# Fitting a minibinder to an archaeal GYD domain protein

A methionine sits at the heart of this binding site, on a helix that runs beside a strand lined with small polar side chains. It belongs to a GYD domain-containing protein from Archaea, the target of a 94-residue minibinder. All structures and binding effects here came from computation, and only experiments could confirm them.

Target sequence: MLFVTQLKILPGQFEEATRLFKHPKLPNNVMVHEFLGLLGKPDAIVIFEAADPSTAADFMVQFGRVAETNTSLALPIEEFKWTW

Starting binder: SMKEIKDQFVKDAKKTIKNSKSLPKEEKKELMKVIKGIEKKDHKTAKELYDSLKKVMDDIKKINKKYDNDSRDARKLPALADVAIAMAYHAMHN

The two are predicted to dock like this:
Amino acid sequence: MLFVTQLKILPGQFEEATRLFKHPKLPNNVMVHEFLGLLGKPDAIVIFEAADPSTAADFMVQFGRVAETNTSLALPIEEFKWTW
Amino acid sequence: SMKEIKDQFVKDAKKTIKNSKSLPKEEKKELMKVIKGIEKKDHKTAKELYDSLKKVMDDIKKINKKYDNDSRDARKLPALADVAIAMAYHAMHN
Repeated sequence: MLFVTQLKILPGQFEEATRLFKHPKLPNNVMVHEFLGLLGKPDAIVIFEAADPSTAADFMVQFGRVAETNTSLALPIEEFKWTW
Repeated sequence: SMKEIKDQFVKDAKKTIKNSKSLPKEEKKELMKVIKGIEKKDHKTAKELYDSLKKVMDDIKKINKKYDNDSRDARKLPALADVAIAMAYHAMHN
């Protein structure tokens, strides 16, 4: 499963968040495709694969002390359909 | 499926609560009541499930704040909800 998580660093946490984002702990069956610092808002974005929702949560929990997270399930654009 | 999304969240949340050494017994009781509440609801649409999961995440955050608990186990519960919300949102639109 492919996820995109937006990270907004909490006030006063920039130094610790920077260290964590550069060296995150990777649970088994997590693959990070991209981890980007943004020159805008939010502060960072991580694109990762996880085998299941619990594994995704285990990866994301480490960021909770330093950032607010917002997660989306993602598909490659060629596989994606917008429907209403 | 909606049932799979909810069942996976409920299973993972219950396991986290029951096995935790960092959640006090009183906090576990309140958290479990929230998880059992969504387990018992009948969700007819992906939007109904999405809305229920959003409320569950808010309730979990309020309980963790009430007990001033920022342990890994306490933070895992909102993270599980966040993932389930993402999956429910996808089900609403795809």

The starting binder relied mostly on its fourth helix. Near one end, its D70, R72 and K76 formed salt bridges with target R65 and D58. In the middle, its D82 and V83 met that methionine, M60, and farther along its M87 and H90 reached target M1 and L73. Each mutant was built on the best design so far, the incumbent, and compared with it. All mutations were in the binder.

## 1. D82N/A86G

Binder D82 lay against target M60 and hydrogen-bonded to T71, while A86 rested on target S72. Mutating both was predicted to weaken binding. No reliable pose emerged, leaving it unclear whether the lost charge or the helix-loosening glycine mattered more.

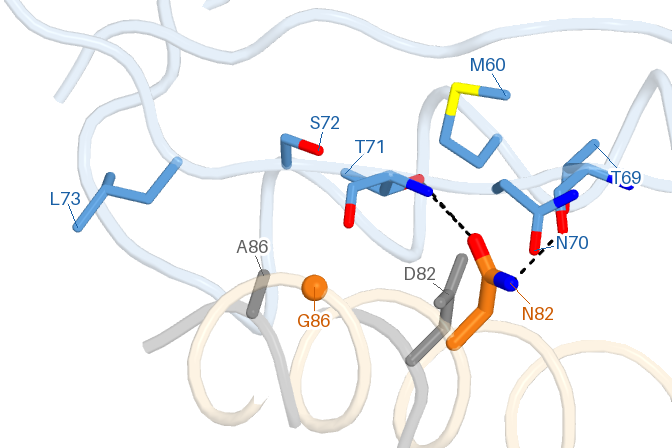
D82N/A86G near target M60, T71 and S72, with old side chains in gray, new ones in orange and target residues in blue. Dashes in these pictures mark polar contacts in a single prediction; only those that persist from model to model count as bonds in the text.

## 2. Q8I/V83W

Binder Q8 touched target P53, and V83 nestled among target F3, P53 and M60. Predicted binding was much weaker after this double mutation. The complex could not be modelled with confidence, though tryptophan may simply be too large for the space valine occupied.

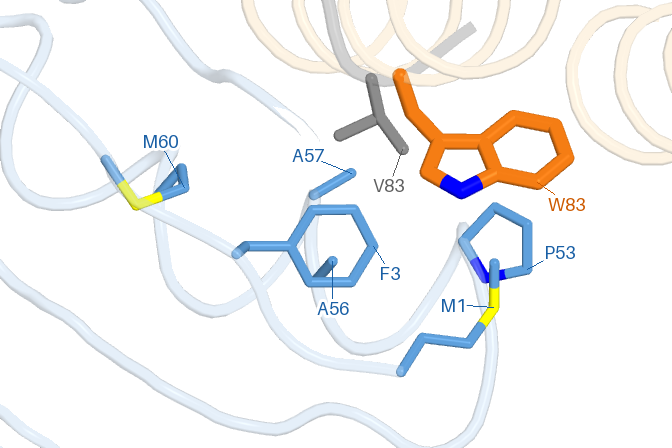
V83W among target F3, P53, A57 and M60.

## 3. R75H

Binder R75 hydrogen-bonded to the backbone of target V61 and lay along G64 and R65. Histidine was predicted to strengthen binding, and this mutant became the incumbent. H75 bonded to the backbone of target G64 and kept touching R65, which binder D70 now also leaned against. The likely benefit was relief of repulsion between two neighbouring arginines, since histidine is mostly neutral.

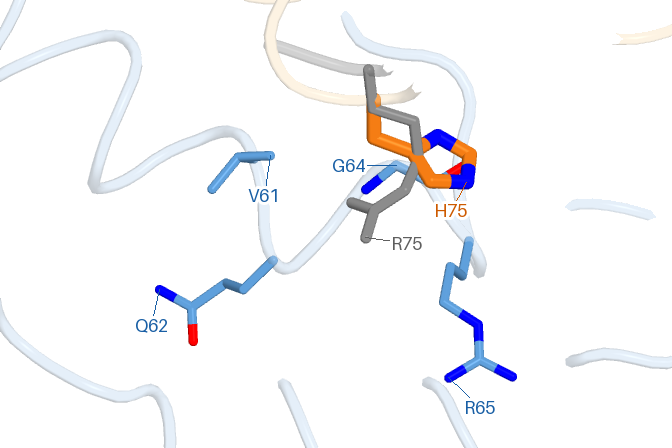
R75H beside target V61, G64 and R65.

## 4. D12Y

On the binder's first helix, D12 only grazed target S54. With tyrosine there, predicted binding was weaker. The ring made fuller contact with S54, so the contacts alone did not explain the loss.

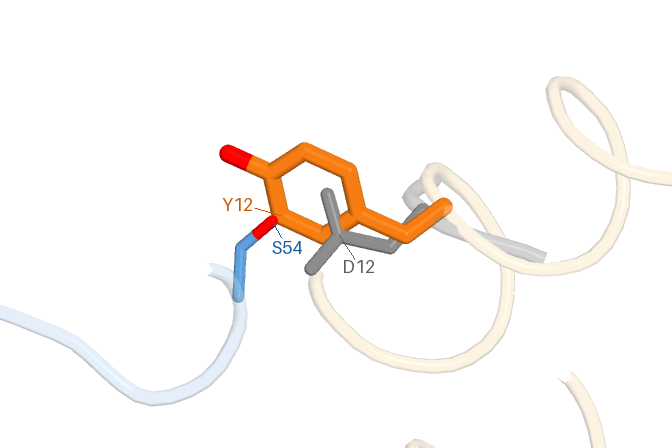
D12Y next to target S54.

## 5. R72H/D82N

Binder R72 formed a salt bridge with target D58 and touched V61, while D82 hydrogen-bonded to target T69 and T71. Together, the mutations were predicted to weaken binding greatly. H72 kept only the V61 contact, and N82 still bonded to the strand but lost the T71 side chain. Giving up two charged interactions probably contributed.

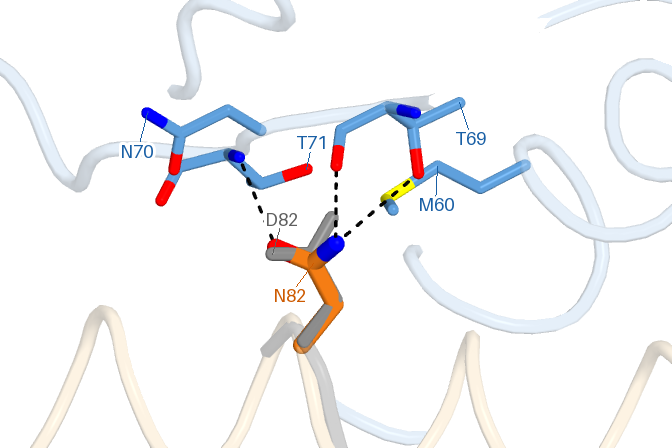
D82N facing target M60, T69, N70 and T71.

## 6. D12L/A86T

Binder D12 sat at the fringe of target S54, and A86 against target T71 and S72. Predicted binding fell sharply in this mutant. L12 touched S54 and T86 bonded to the backbone of target L73, but binder D82 and V83 both lost target M60. The branched threonine may have propped the helix away from it.

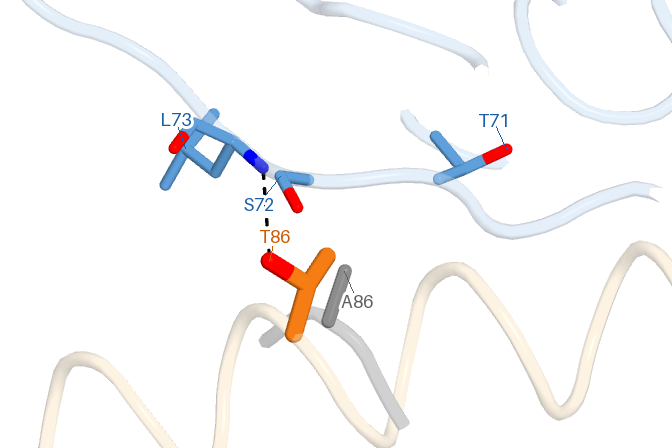
A86T alongside target T71, S72 and L73.

## 7. A79L/A86T

Two binder alanines grew larger: A79, which faced target A57, and A86, which faced target T71 and S72. The result was far weaker predicted binding, with no trustworthy pose. Crowding where the helix approaches the target is a plausible cause.

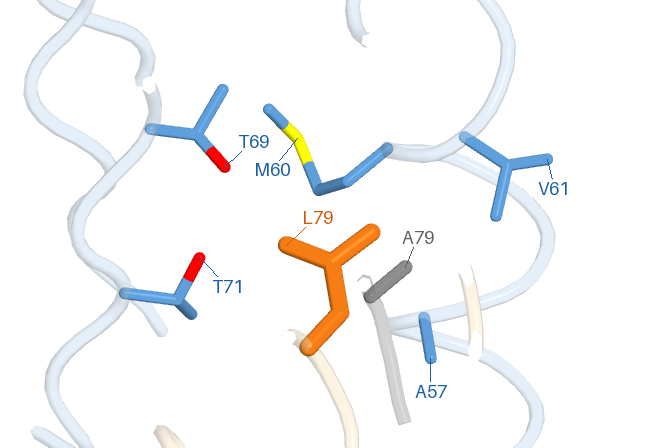
A79L near target A57, M60 and V61.

## 8. R72V/H75N

Binder R72 paired with target D58, and H75 touched target G64 and R65. Replacing them was predicted to weaken binding substantially. V72 retained contact with target V61 but could form no salt bridge, and N75 only brushed target V61 and R65. The shorter side chains seemed to leave this end poorly anchored.

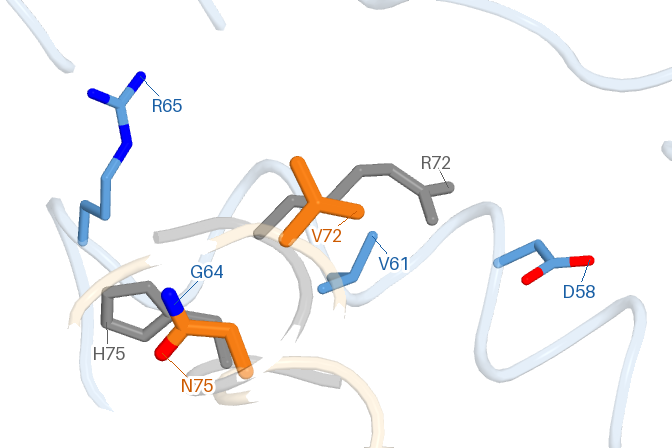
R72V/H75N opposite target D58, V61, G64 and R65.

## 9. D82N/A86S

Binder D82 and A86 together contacted the target strand from T69 to S72. With asparagine and serine in their places, predicted binding was much weaker. Both formed hydrogen bonds to the strand, but binder V83, M87 and H90 lost target M60, M1 and L73, respectively. The new polar bonds apparently could not repay the lost nonpolar contact.

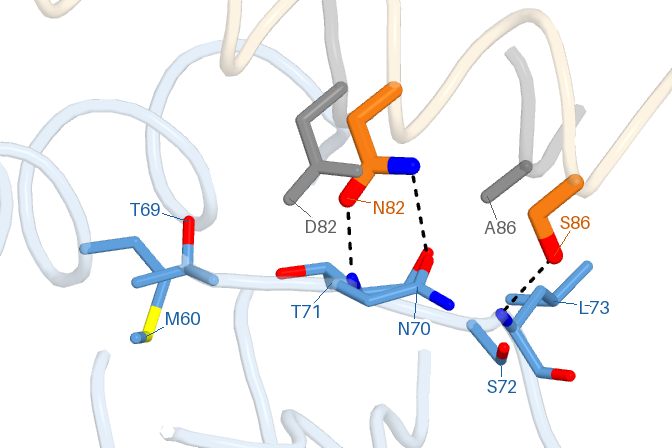
D82N/A86S along target T69 to L73, with M60 nearby.

## 10. H90Q

Binder H90 leaned on target L73. Glutamine left predicted binding essentially unchanged, and the incumbent stayed. Q90 touched the same leucine, suggesting that this contact did not require a ring.

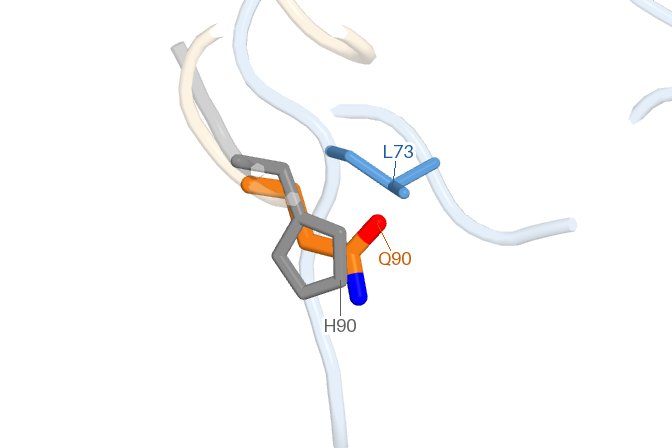
H90Q beside target L73.

## 11. D70E/A86N

The binder's loop residue D70 formed a salt bridge with target R65, while A86 met target T71 and S72. Lengthening both was predicted to weaken binding. E70 lost the bridge, and although N86 added hydrogen bonds to the strand, binder D82 lost target M60 and a bond to T71. Binder V83 also left target F3, hinting at a shifted helix.

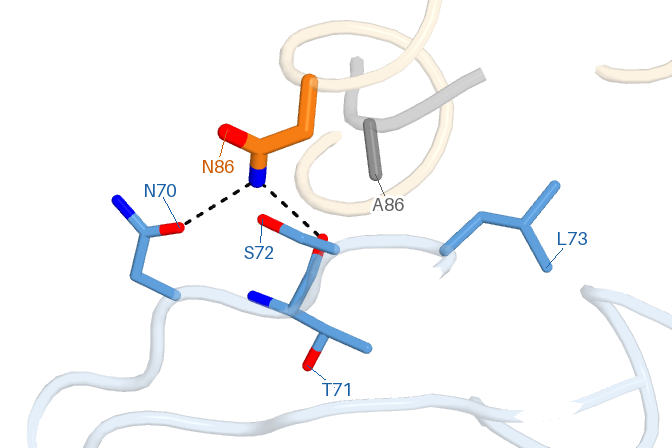
A86N near target N70, T71 and S72.

## 12. D12I/L80Q

Binder D12 scarcely reached target S54, whereas L80 rested on target A57. Predicted binding weakened when both were mutated. The new residues kept similar contacts, but binder K76 lost its salt bridge with target D58, a possible indirect cause.

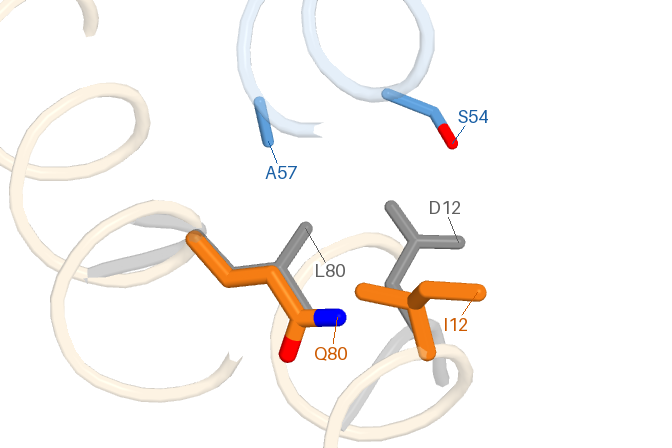
D12I/L80Q by target S54 and A57.

## 13. R72M/A79L

Binder R72 bridged to target D58, and A79 sat against target A57. This pair of mutations was predicted to weaken binding severely. Without a dependable pose, the lost charge and the added bulk at position 79 both remained suspects.

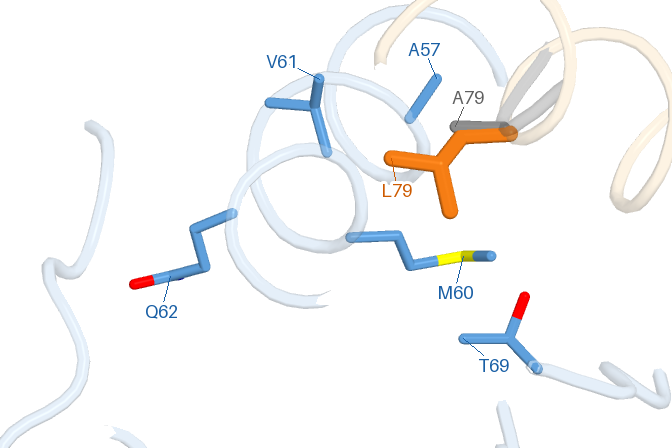
A79L laid onto the earlier design's pose, near target A57, M60 and V61.

## 14. H75V/N94Q

Binder H75 bonded to the backbone of target G64, and the terminal N94 skimmed target K81 and T83. The mutant showed weaker predicted binding. V75 touched target V61 and G64, Q94 found no stable partner, and binder V83 lost target M60. That last change may have mattered, though neither mutation could be singled out.

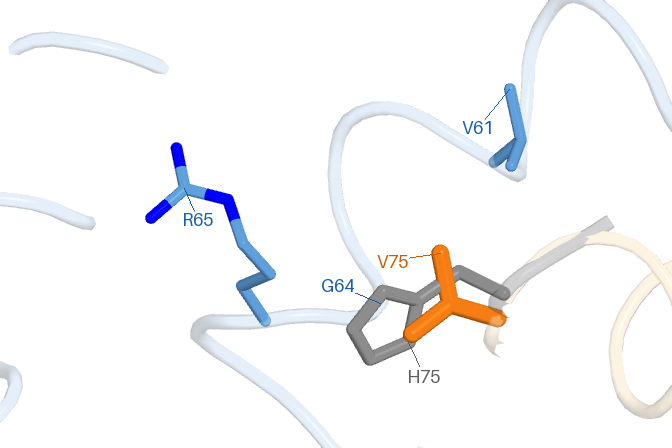
H75V near target V61, G64 and R65.

## 15. A79R

Binder A79 presented just a methyl group to target A57. Arginine made predicted binding far weaker. It reached target M60 and bonded to T69 and the A67 backbone, while binder D82 and V83 both lost M60. The long side chain appeared to gain its contacts at its neighbours' expense.

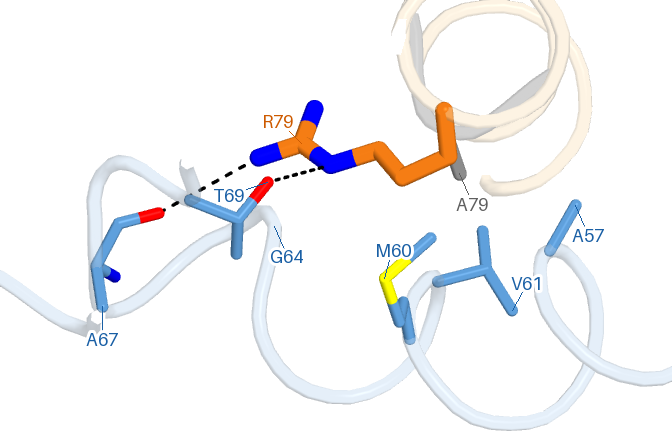
A79R among target A57, M60, A67 and T69.

## 16. D82E/Y89E

Binder D82 touched target M60 and bonded to T69 and T71, while Y89 had no lasting target contact. Predicted binding was stronger with the two glutamates, and both were carried forward. E82 kept the old bonds and added one to the backbone of target N70, and binder A79 now reached M60. The longer acid probably fitted the strand better, although E89, still out of contact, could also have contributed.

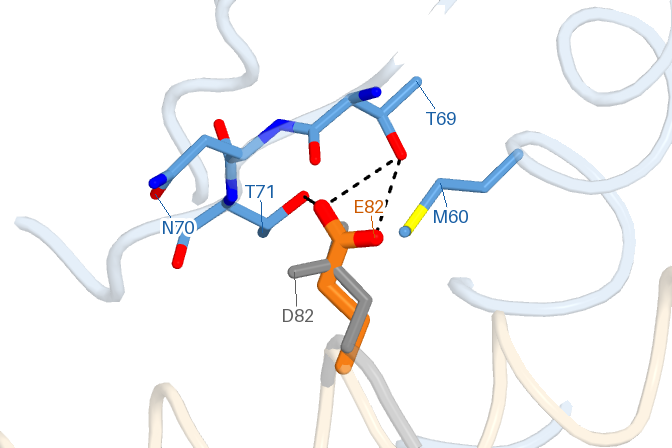
D82E facing target M60, T69, N70 and T71.

## 17. H75V/A86G

Binder H75 lay against target G64 and R65, and A86 against target T71 and S72. Shrinking both was predicted to weaken binding greatly, and the pose became uncertain. Valine and glycine are both poor helix formers, which may have unsettled the binding helix.

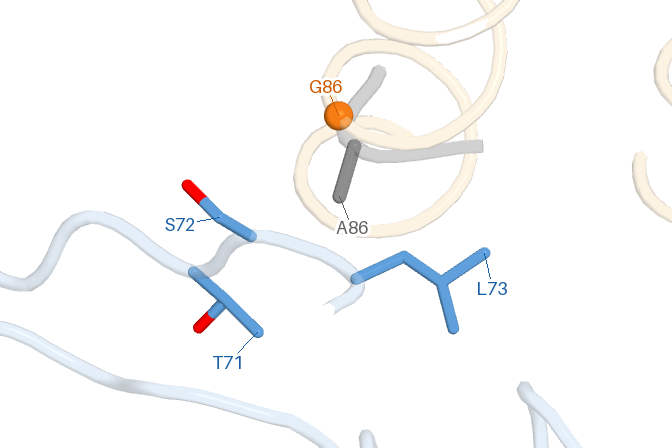
A86G beside target T71, S72 and L73.

## 18. R72Y/H90M

Binder R72 paired with target D58 and touched V61, while H90 met target L73. These mutations were predicted to strengthen binding, giving a new incumbent. Y72 replaced the salt bridge with a hydrogen bond to D58 and still covered V61. Binder M90 and M87 both touched L73, and binder K76 gained target S54 and V61. Tyrosine's dual polar and nonpolar character or methionine's fit against leucine could account for the gain.

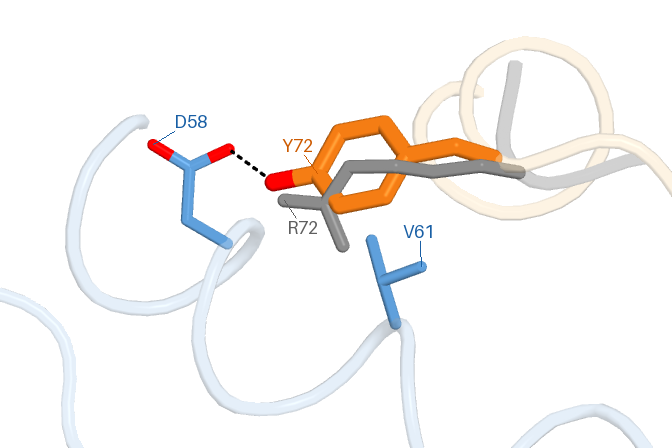
R72Y opposite target D58 and V61.

## 19. H75I

Binder H75 still rested on target G64 and R65. Predicted binding was about the same with isoleucine, so histidine stayed. I75 touched target V61 and R65, suggesting that an uncharged side chain with enough reach could serve here.

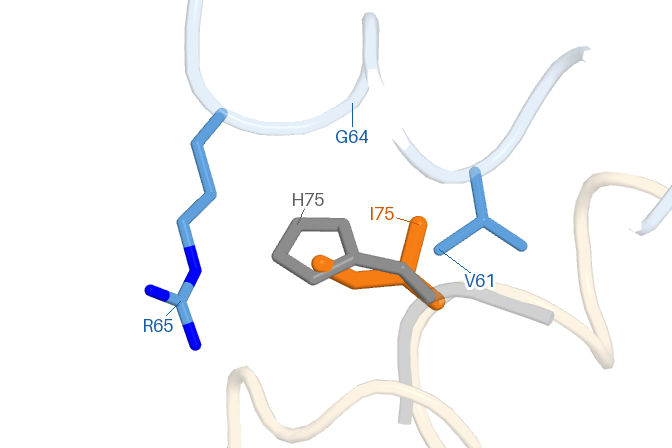
H75I near target V61, G64 and R65.

## What this target wants

The best design was mutant 18, carrying R72Y/R75H/D82E/Y89E/H90M. Its predicted binding was far stronger than the starting binder's, and its interface was modelled with confidence.

Final binder: SMKEIKDQFVKDAKKTIKNSKSLPKEEKKELMKVIKGIEKKDHKTAKELYDSLKKVMDDIKKINKKYDNDSYDAHKLPALAEVAIAMAEMAMHN

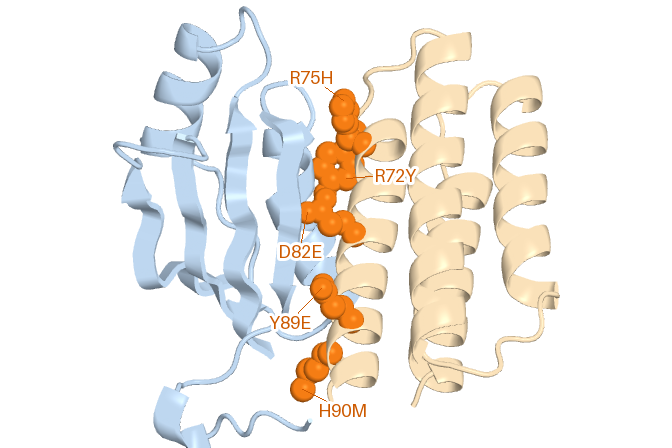
The final complex, with the target in pale blue, the binder in pale orange and side chains that differ from the start as orange spheres.

The predictions favored a helix seated closely over target M60. They preferred an acid at binder position 82, with glutamate in the best design bonding to the target strand from T69 to T71. Around it, they favored alanines at binder positions 79 and 86 and a compact valine at 83, with L80, M87 and M90 extending the nonpolar face.

At the charged end, they favored a binder residue at 72 that could both bond to target D58 and cover V61, and a neutral histidine or isoleucine at 75 beside target R65. Binder D70 and K76 supplied the salt bridges.

The predictions argued against bulk at binder positions 79 and 83, asparagine at 82, and replacing A86 or D12, although most of that evidence came from paired mutations. Extra hydrogen bonds did not rescue predicted binding when the binder's central residues lost their hold on target M60.